The binder covers a surface of the DUF6593 domain-containing protein from Herpotrichiellaceae made up of several loops, short stretches of strand and a helix near the C-terminus. The binder is a 94-residue minibinder that approaches mainly with its third and fourth helices. All structures here are modelled, and the effects on binding are computed from them rather than measured.

Target sequence: MKSLFKRHQEKEVSGSDLVHDEDETWNGTETEQSFQSDITGQTPESRIVHVQYQDYWNQHTTIRLLDTDQTTVMYTVEARYRKPQMTIRSNASNAEVATVDFHVLTTRIDMRLHGQPLSLDSSGLLKTHYSYASQELHGEKMTWRPRKKIDDLNMVLLDGQGLAMARYKPNYKGLKRGGTLELLSPCWRSDAVLEEVIVMFLAVMHYKECLRMNAAIASGTA

Starting binder sequence: NEFLELAKELNPEIFEALAEAIEEALEAEGAEDITVEEVLSTEPLQYNTNQLILVLARAAANGGEFSEEDEAFILEVKEDFEAGKKELEEKQKQ

Folding the sequences together gives this model.
Amino acid sequence: MKSLFKRHQEKEVSGSDLVHDEDETWNGTETEQSFQSDITGQTPESRIVHVQYQDYWNQHTTIRLLDTDQTTVMYTVEARYRKPQMTIRSNASNAEVATVDFHVLTTRIDMRLHGQPLSLDSSGLLKTHYSYASQELHGEKMTWRPRKKIDDLNMVLLDGQGLAMARYKPNYKGLKRGGTLELLSPCWRSDAVLEEVIVMFLAVMHYKECLRMNAAIASGTA
Amino acid sequence: NEFLELAKELNPEIFEALAEAIEEALEAEGAEDITVEEVLSTEPLQYNTNQLILVLARAAANGGEFSEEDEAFILEVKEDFEAGKKELEEKQKQ
Repeated sequence: MKSLFKRHQEKEVSGSDLVHDEDETWNGTETEQSFQSDITGQTPESRIVHVQYQDYWNQHTTIRLLDTDQTTVMYTVEARYRKPQMTIRSNASNAEVATVDFHVLTTRIDMRLHGQPLSLDSSGLLKTHYSYASQELHGEKMTWRPRKKIDDLNMVLLDGQGLAMARYKPNYKGLKRGGTLELLSPCWRSDAVLEEVIVMFLAVMHYKECLRMNAAIASGTA
Repeated sequence: NEFLELAKELNPEIFEALAEAIEEALEAEGAEDITVEEVLSTEPLQYNTNQLILVLARAAANGGEFSEEDEAFILEVKEDFEAGKKELEEKQKQ
């Protein structure tokens, strides 16, 4: 942590700066860290929250988003095979805040957030990016994209300027599915922005989990 | 259809019960224009194939009868599948 604040001091030791800049501009994640450091003047503060599936696939699965303590429930998702495939409740307000519909032949994800319709569309030649127009950020295009080609669930949220706002790292070990969601400082400037990011994350994450299950079955049939 | 053949190999007794239950449910719901093969052949990159298999497994375990919720799901899949086909055909005509 303090080594990042010492970047300004290490500019006096010029050799290190060149290596870091080249790596960061090549990789979107590395570029994101560099830009965030420049924007804030220090390393971005982040909040780690935890995704926990309560059951494996069946008619109804509960997903919990847990705060950093891994016990306080921030959001509860009831995931079903029928529409709406997801119903998202906020524990803070004790209310349903969103519903999510998936489709059979298309990758469009249709949602309502506080009654307002939203859609995420897959984009790019590989259809691995999921983009939406943020209501809380006045129509800014937000994009969830994989950090690596091989691991679609390992993804980052980019704002309209390509800067990271959140990162998800799946945990493939253990009996239950889940992972960690790192929410960078732009997410928690407003409760409304934070909630939108979380809700959109949960939709994309669960949809990709469903697609991964189908791909694993097809792969196993070969 | 490779998926159908593999399902038969993995558990032929359950597959036969599933196919019969699907056919009976489709007839009962008036959805005879959707075949058992179409239900089981939904493209694996889309959401619903695994859920359809699980619906069929439940019916087989329940004497060939679908629950009301599972029947509604089959009809939802039919409707969304036809809407998706129409959407894709419309794009191809451009």

Trial 1 makes the replacement Gln51Asn in the binder's third helix, where the glutamine rests against target Tyr81. The predicted effect is positive, and the variant becomes the running best. Asparagine keeps that contact and hydrogen-bonds to target Gln59, which also gains contacts with binder Leu54 and Arg58. The shorter amide probably sits at a better distance from Gln59.

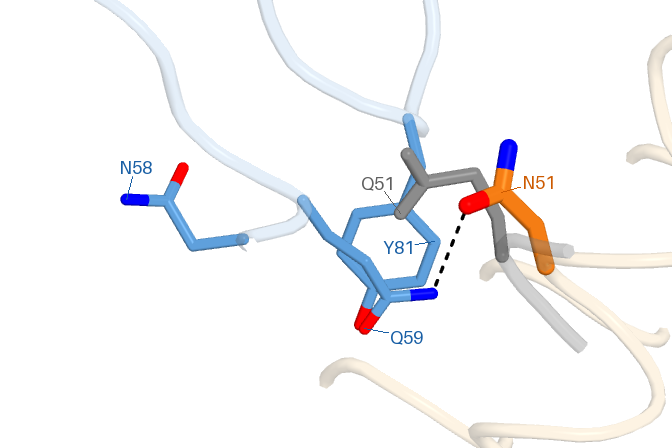
Gln51Asn beside target Asn58, Gln59 and Tyr81, with the old side chain gray, the new one orange and target residues blue. The close-ups each come from a single predicted structure, whose polar contacts are dashed; some don't hold up in repeat predictions, and the text doesn't count them.

Trial 2 combines Pro44His, Asn48Leu and Lys85Ile. The proline lies against target Leu105, Thr106 and Thr107, the asparagine brushes His103, Val104 and Asn214, and the lysine grazes Leu105. This variant is predicted to bind more weakly and is set aside. The binder shifts, and although the leucine and isoleucine pack against the target, the histidine retains only Thr107. Losing the proline's fit may matter, but its share is not isolated.

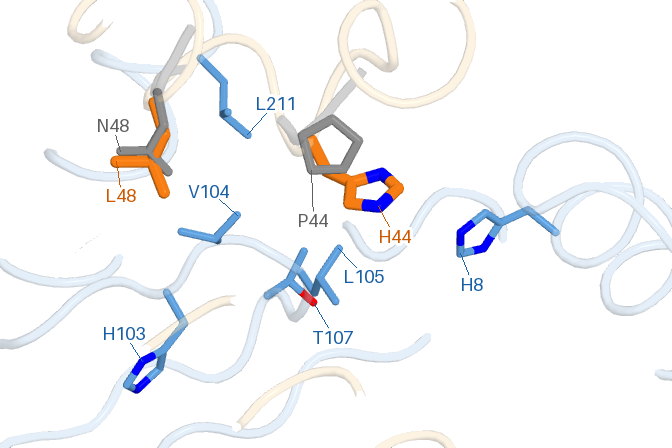
Pro44His and Asn48Leu near target His103, Val104, Leu105 and Thr107.

Phe3Leu, Asp80Tyr and Phe81Trp make up trial 3. Phe3 has no lasting target contact, while Phe81 covers target Val104 and Leu105. Asp80 forms a salt bridge with target Lys83 and hydrogen-bonds to His103 and the Val104 backbone. The set is predicted to impair binding severely, and no reliable complex emerges. Lost charge and added bulk are both plausible causes.

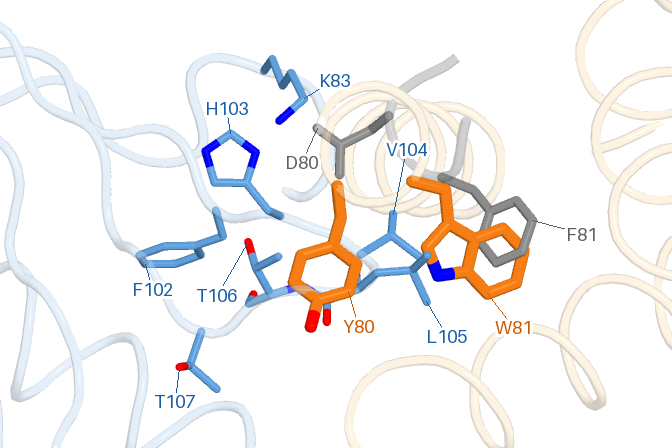
Asp80Tyr and Phe81Trp near target Lys83, His103, Val104 and Leu105.

Trial 4 introduces Leu6Met in the first helix, away from the interface. Predicted binding is essentially unchanged, so leucine stays. Methionine, a similar hydrophobic residue, makes no steady target contact either.

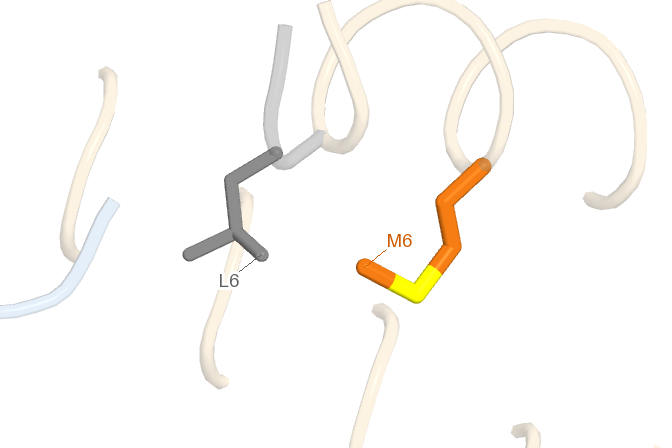
Leu6Met, with no target residue close enough to be drawn.

In trial 5, Glu69Phe replaces a fourth-helix glutamate lying against target Tyr81 and Arg82. The predicted effect is negative. Phenylalanine touches the same pair, but the binder moves and its Phe81 leaves target Val104. An acid may suit these arginine-rich surroundings better than a neutral ring.

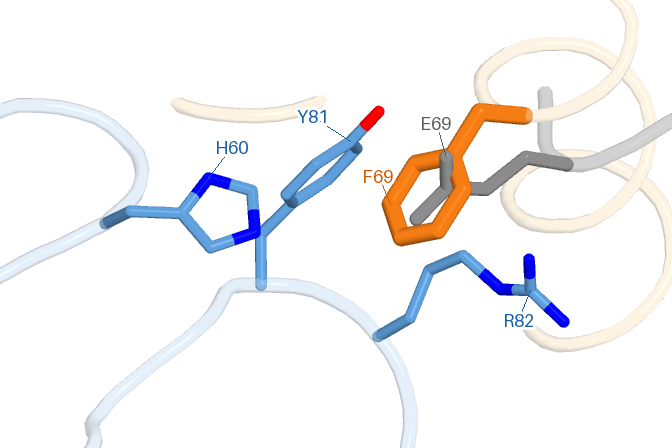
Glu69Phe beside target Tyr81 and Arg82.

Trial 6 tests Glu76Trp, where the glutamate pairs with target Arg82 and hydrogen-bonds to the Lys83 backbone. The variant is predicted to bind more weakly. Tryptophan lies against target Lys83 and Val104 without either polar link, and binder Asp80 loses its own salt bridge to Lys83. The added packing apparently cannot make up for these losses.

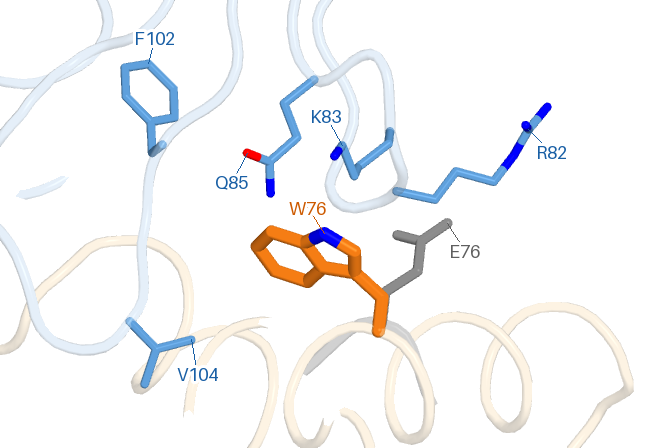
Glu76Trp among target Arg82, Lys83 and Val104.

Gly84Ala, in trial 7, adds a methyl group where the fourth helix skims target Leu105. The predicted effect is strongly negative, with no dependable placement of the binder. Alanine usually favors helices, so the likelier problem is a lack of room against the target.

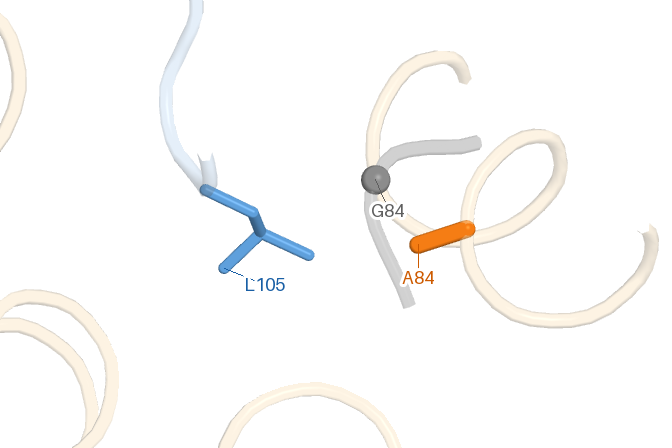
Gly84Ala next to target Leu105.

Trial 8 makes Asp80Asn alone, at the aspartate that links target Lys83, His103 and Val104. It is predicted to impair binding greatly, and the binder's position becomes uncertain. Asparagine is nearly the same size but neutral, which suggests that the carboxylate itself is needed.

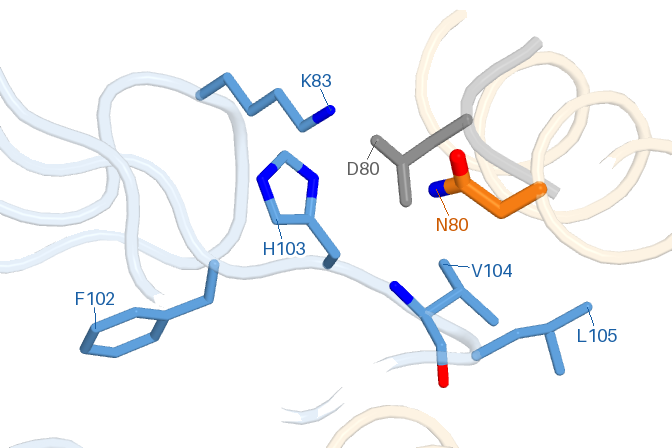
Asp80Asn near target Lys83, His103 and Val104.

Trial 9 places Gln46Pro early in the third helix, where the glutamine's backbone hydrogen-bonds to target Asn214. The replacement is predicted to improve binding and joins the running best. Proline keeps that bond and adds packing against target Val104. The binder shifts, bringing its Leu45 onto Asn214 while its Phe81 leaves Val104. Proline is often tolerated in a helix's first turn and may stiffen this one usefully.

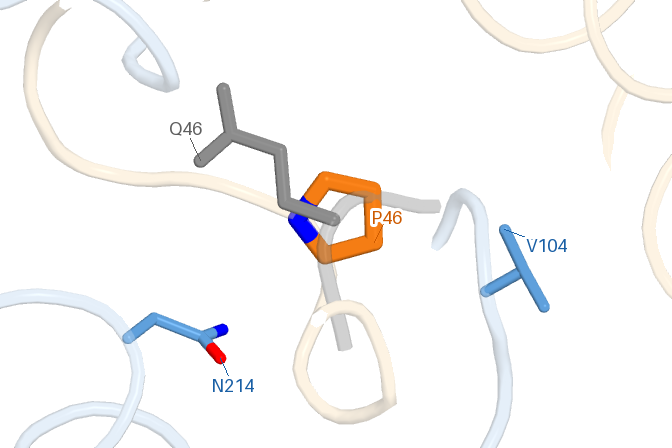
Gln46Pro with target Val104 and Asn214.

Trial 10 groups Glu43Ser, Thr49Ile and Glu87Ile. Glu43, in a loop, has no steady partner, Thr49 lightly touches target Asn214, and Glu87 forms a salt bridge with target Arg108. Together they are predicted to impair binding. None of the new residues holds a target contact, and in the shifted complex binder Tyr47 loses a hydrogen bond to target Gln85. The missing salt bridge may contribute, though it is not tested separately.

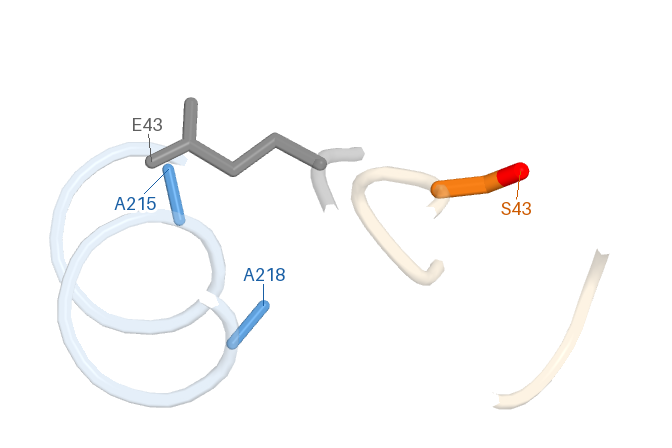
Glu43Ser near target Ala215 and Ala218.

With Asp80Glu, trial 11 lengthens the acid that engages target Lys83, His103 and Val104. The variant is predicted to bind much more weakly and yields no trustworthy complex. Charge alone thus seems insufficient, and the site probably also requires aspartate's short reach.

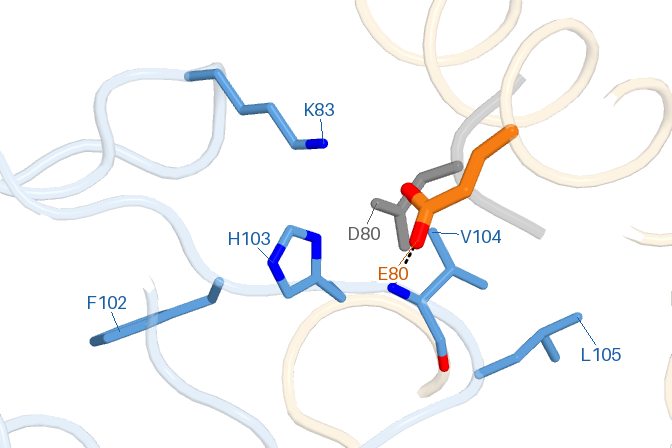
Asp80Glu near target Lys83, His103 and Val104.

Trial 12 applies Leu54Met to a third-helix residue resting on target Gln59. The predicted effect is about neutral, and the running best keeps leucine. Methionine makes the same contact, although the binder moves and its Lys85 leaves target Leu105. Either hydrophobic chain appears adequate here.

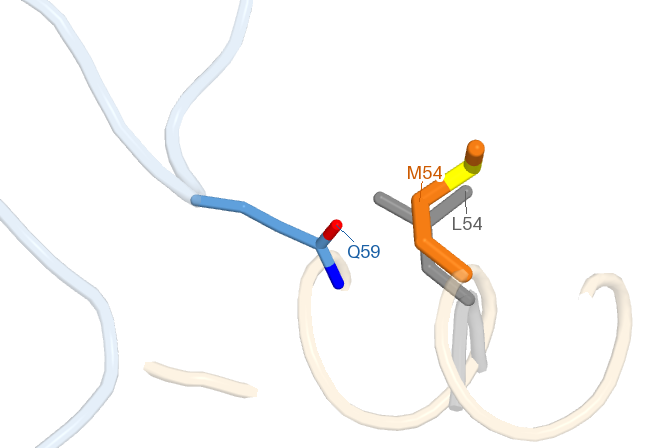
Leu54Met against target Gln59.

In trial 13, Ala72Ser alters a fourth-helix residue that just reaches target Arg82. The predicted effect is strongly negative, leaving no well-defined binding position. So light a contact does not explain this, although serine may weaken the helix or place a hydroxyl where it has no partner.

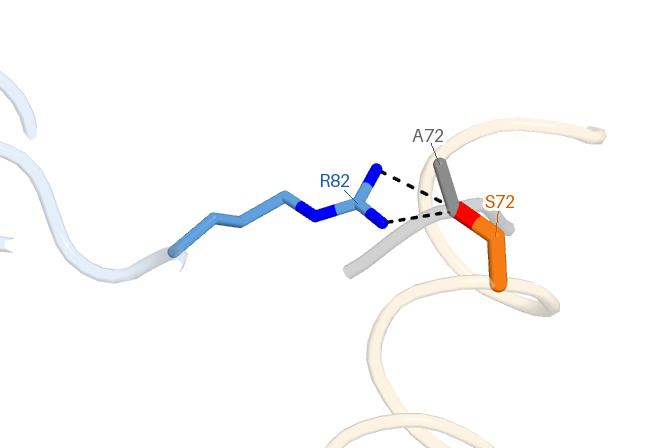
Ala72Ser beside target Arg82.

Trial 14 makes Lys85Tyr, where the lysine lies along target Leu105. This variant is predicted to bind far more weakly. Tyrosine only grazes Leu105, and the binder shifts so that its Leu45 trades a hydrogen bond and packing at target Asn214 for contact with Ala218. The rigid ring may fit less readily than lysine's flexible chain.

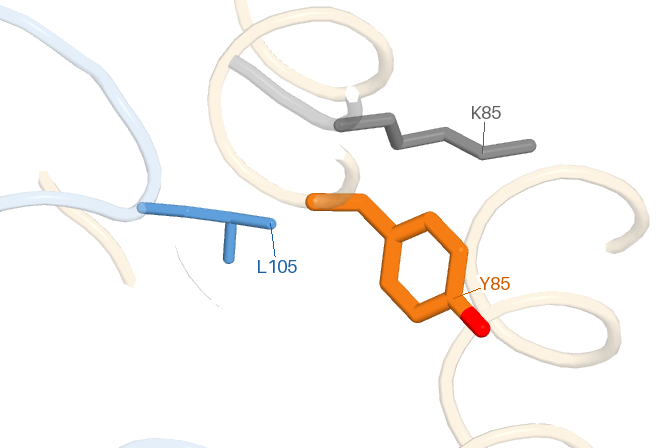
Lys85Tyr next to target Leu105.

Trial 15 brings together Arg58Gln, Glu69Asp and Lys91His. Arg58 hydrogen-bonds to target Gln59, Glu69 touches target Tyr81, and Lys91 has no regular partner. The combination is predicted to impair binding severely, and no credible complex forms. Shortening the two contacting side chains may put their partners out of reach, but the replacements cannot be judged individually.

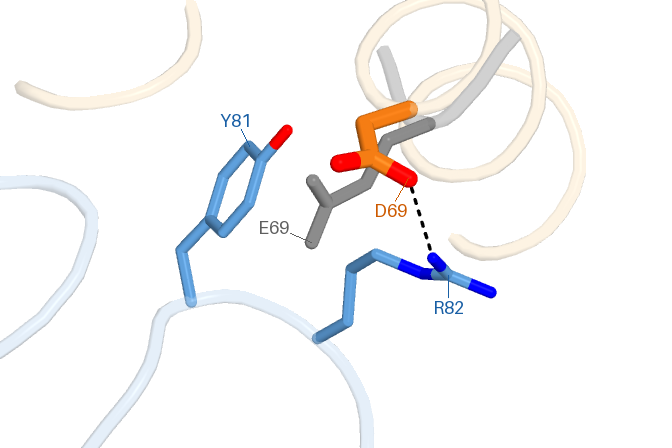
Glu69Asp beside target Tyr81 and Arg82.

Trial 16 combines Glu43Asn, Asn48Leu and Gln92Ala. Of the old residues, only Asn48 meets the target, brushing Val104 and Asn214. The predicted effect is negative. Asn43 skims target Leu126, Leu48 skims Val104, and Ala92 remains free. The binder shifts and its Tyr47 loses contact with target Gln85 and His103, which may outweigh the modest gains elsewhere.

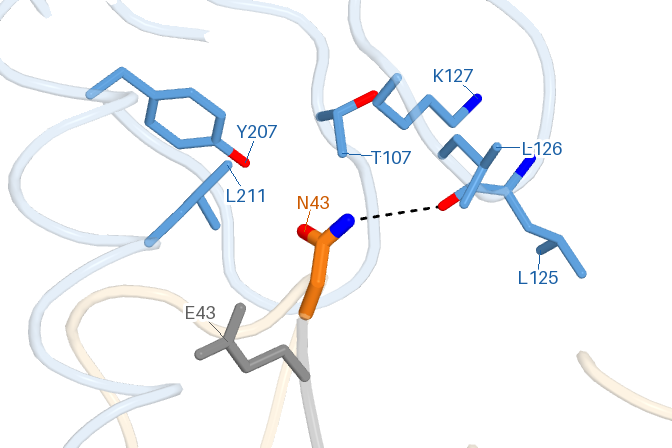
Glu43Asn near target Leu126, Tyr207 and Leu211.

Trial 17 introduces Gly30Asp, Glu43Asn and Asn48Tyr. The first two are loop positions without steady contacts, and Asn48 again only brushes target Val104 and Asn214. The variant is predicted to bind much more tightly and becomes the running best. Tyr48 packs against target His103 and Val104 and hydrogen-bonds to the backbone of Phe102 and His103. Asp30 stays free, and Asn43 grazes target Leu211. The binder settles differently, with its Thr42 bonding to the target Leu126 backbone while its Leu45 and Pro46 give up their bonds to Asn214. Tyrosine offers both a ring and a hydroxyl, making it the likeliest contributor, though no variant isolates it.

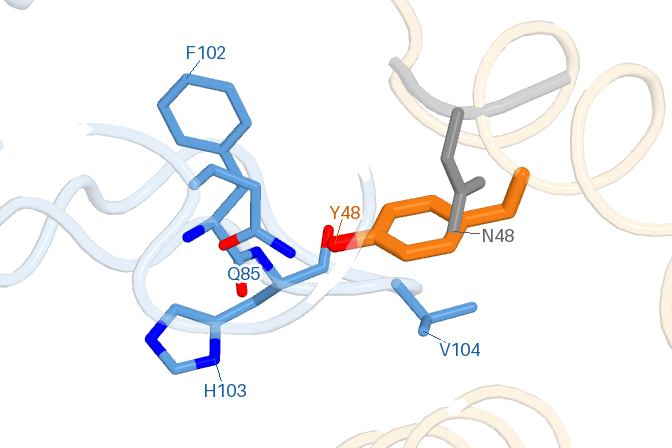
Asn48Tyr beside target Gln85, Phe102, His103 and Val104.

Trial 18 tests Leu45Phe, Asn50Val and Asp80Leu. Leu45 lightly touches target Val104 and Leu105, Asn50 hydrogen-bonds to Asn214 and packs against Ile217, and Asp80 holds Lys83, His103 and Val104. The predicted effect is strongly negative, and the complex cannot be modelled reliably. Two polar anchors become hydrophobic at once, and the single replacements at position 80 suggest that losing aspartate could be enough.

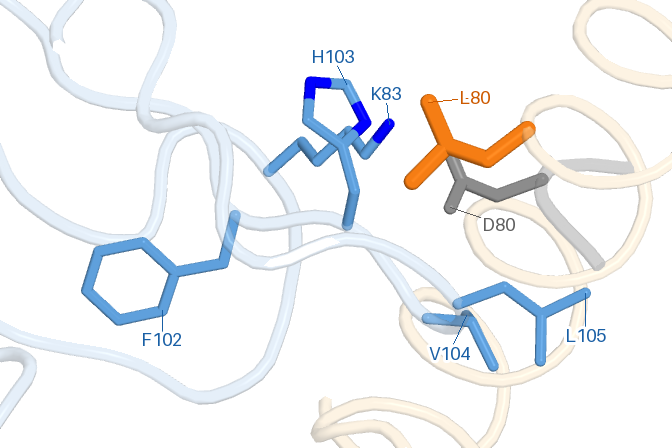
Asp80Leu near target Lys83, His103 and Val104.

The best design overall comes from trial 17 and carries Gly30Asp, Glu43Asn, Gln46Pro, Asn48Tyr and Gln51Asn. It is predicted to bind much more tightly than the starting design, and its interface is modelled with confidence.

Final binder sequence: NEFLELAKELNPEIFEALAEAIEEALEAEDAEDITVEEVLSTNPLPYYTNNLILVLARAAANGGEFSEEDEAFILEVKEDFEAGKKELEEKQKQ

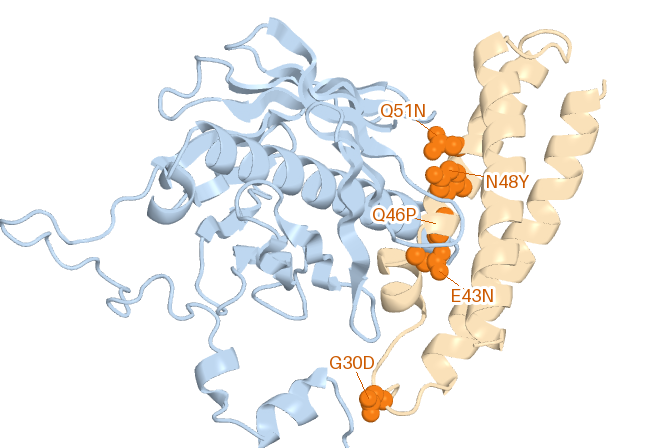
The final complex, with the target pale blue, the binder pale orange and side chains that differ from the start as orange spheres.

On this target, the predictions favor a precise fit to the loop from Phe102 to Leu105 and well-placed acids facing the basic residues. On the binder's fourth helix, position 80 needs aspartate, for both its charge and its length. Glutamates suit positions 69 and 76 beside target Arg80, Arg82 and Lys83, and probably position 87 opposite Arg108. Gly84 and Ala72 are best left unchanged, and Lys85 is preferred to tyrosine against target Leu105.

On the binder's third helix, the predictions favor proline at 46, asparagine at 51 for bonding to target Gln59, and leucine or methionine at 54. With less direct evidence, they also favor tyrosine at 48 for the target's loop backbone and asparagine at 50 for target Asn214. The changes to avoid are trading the interface acids for hydrophobic residues and adding bulk where the fourth helix runs close to the target.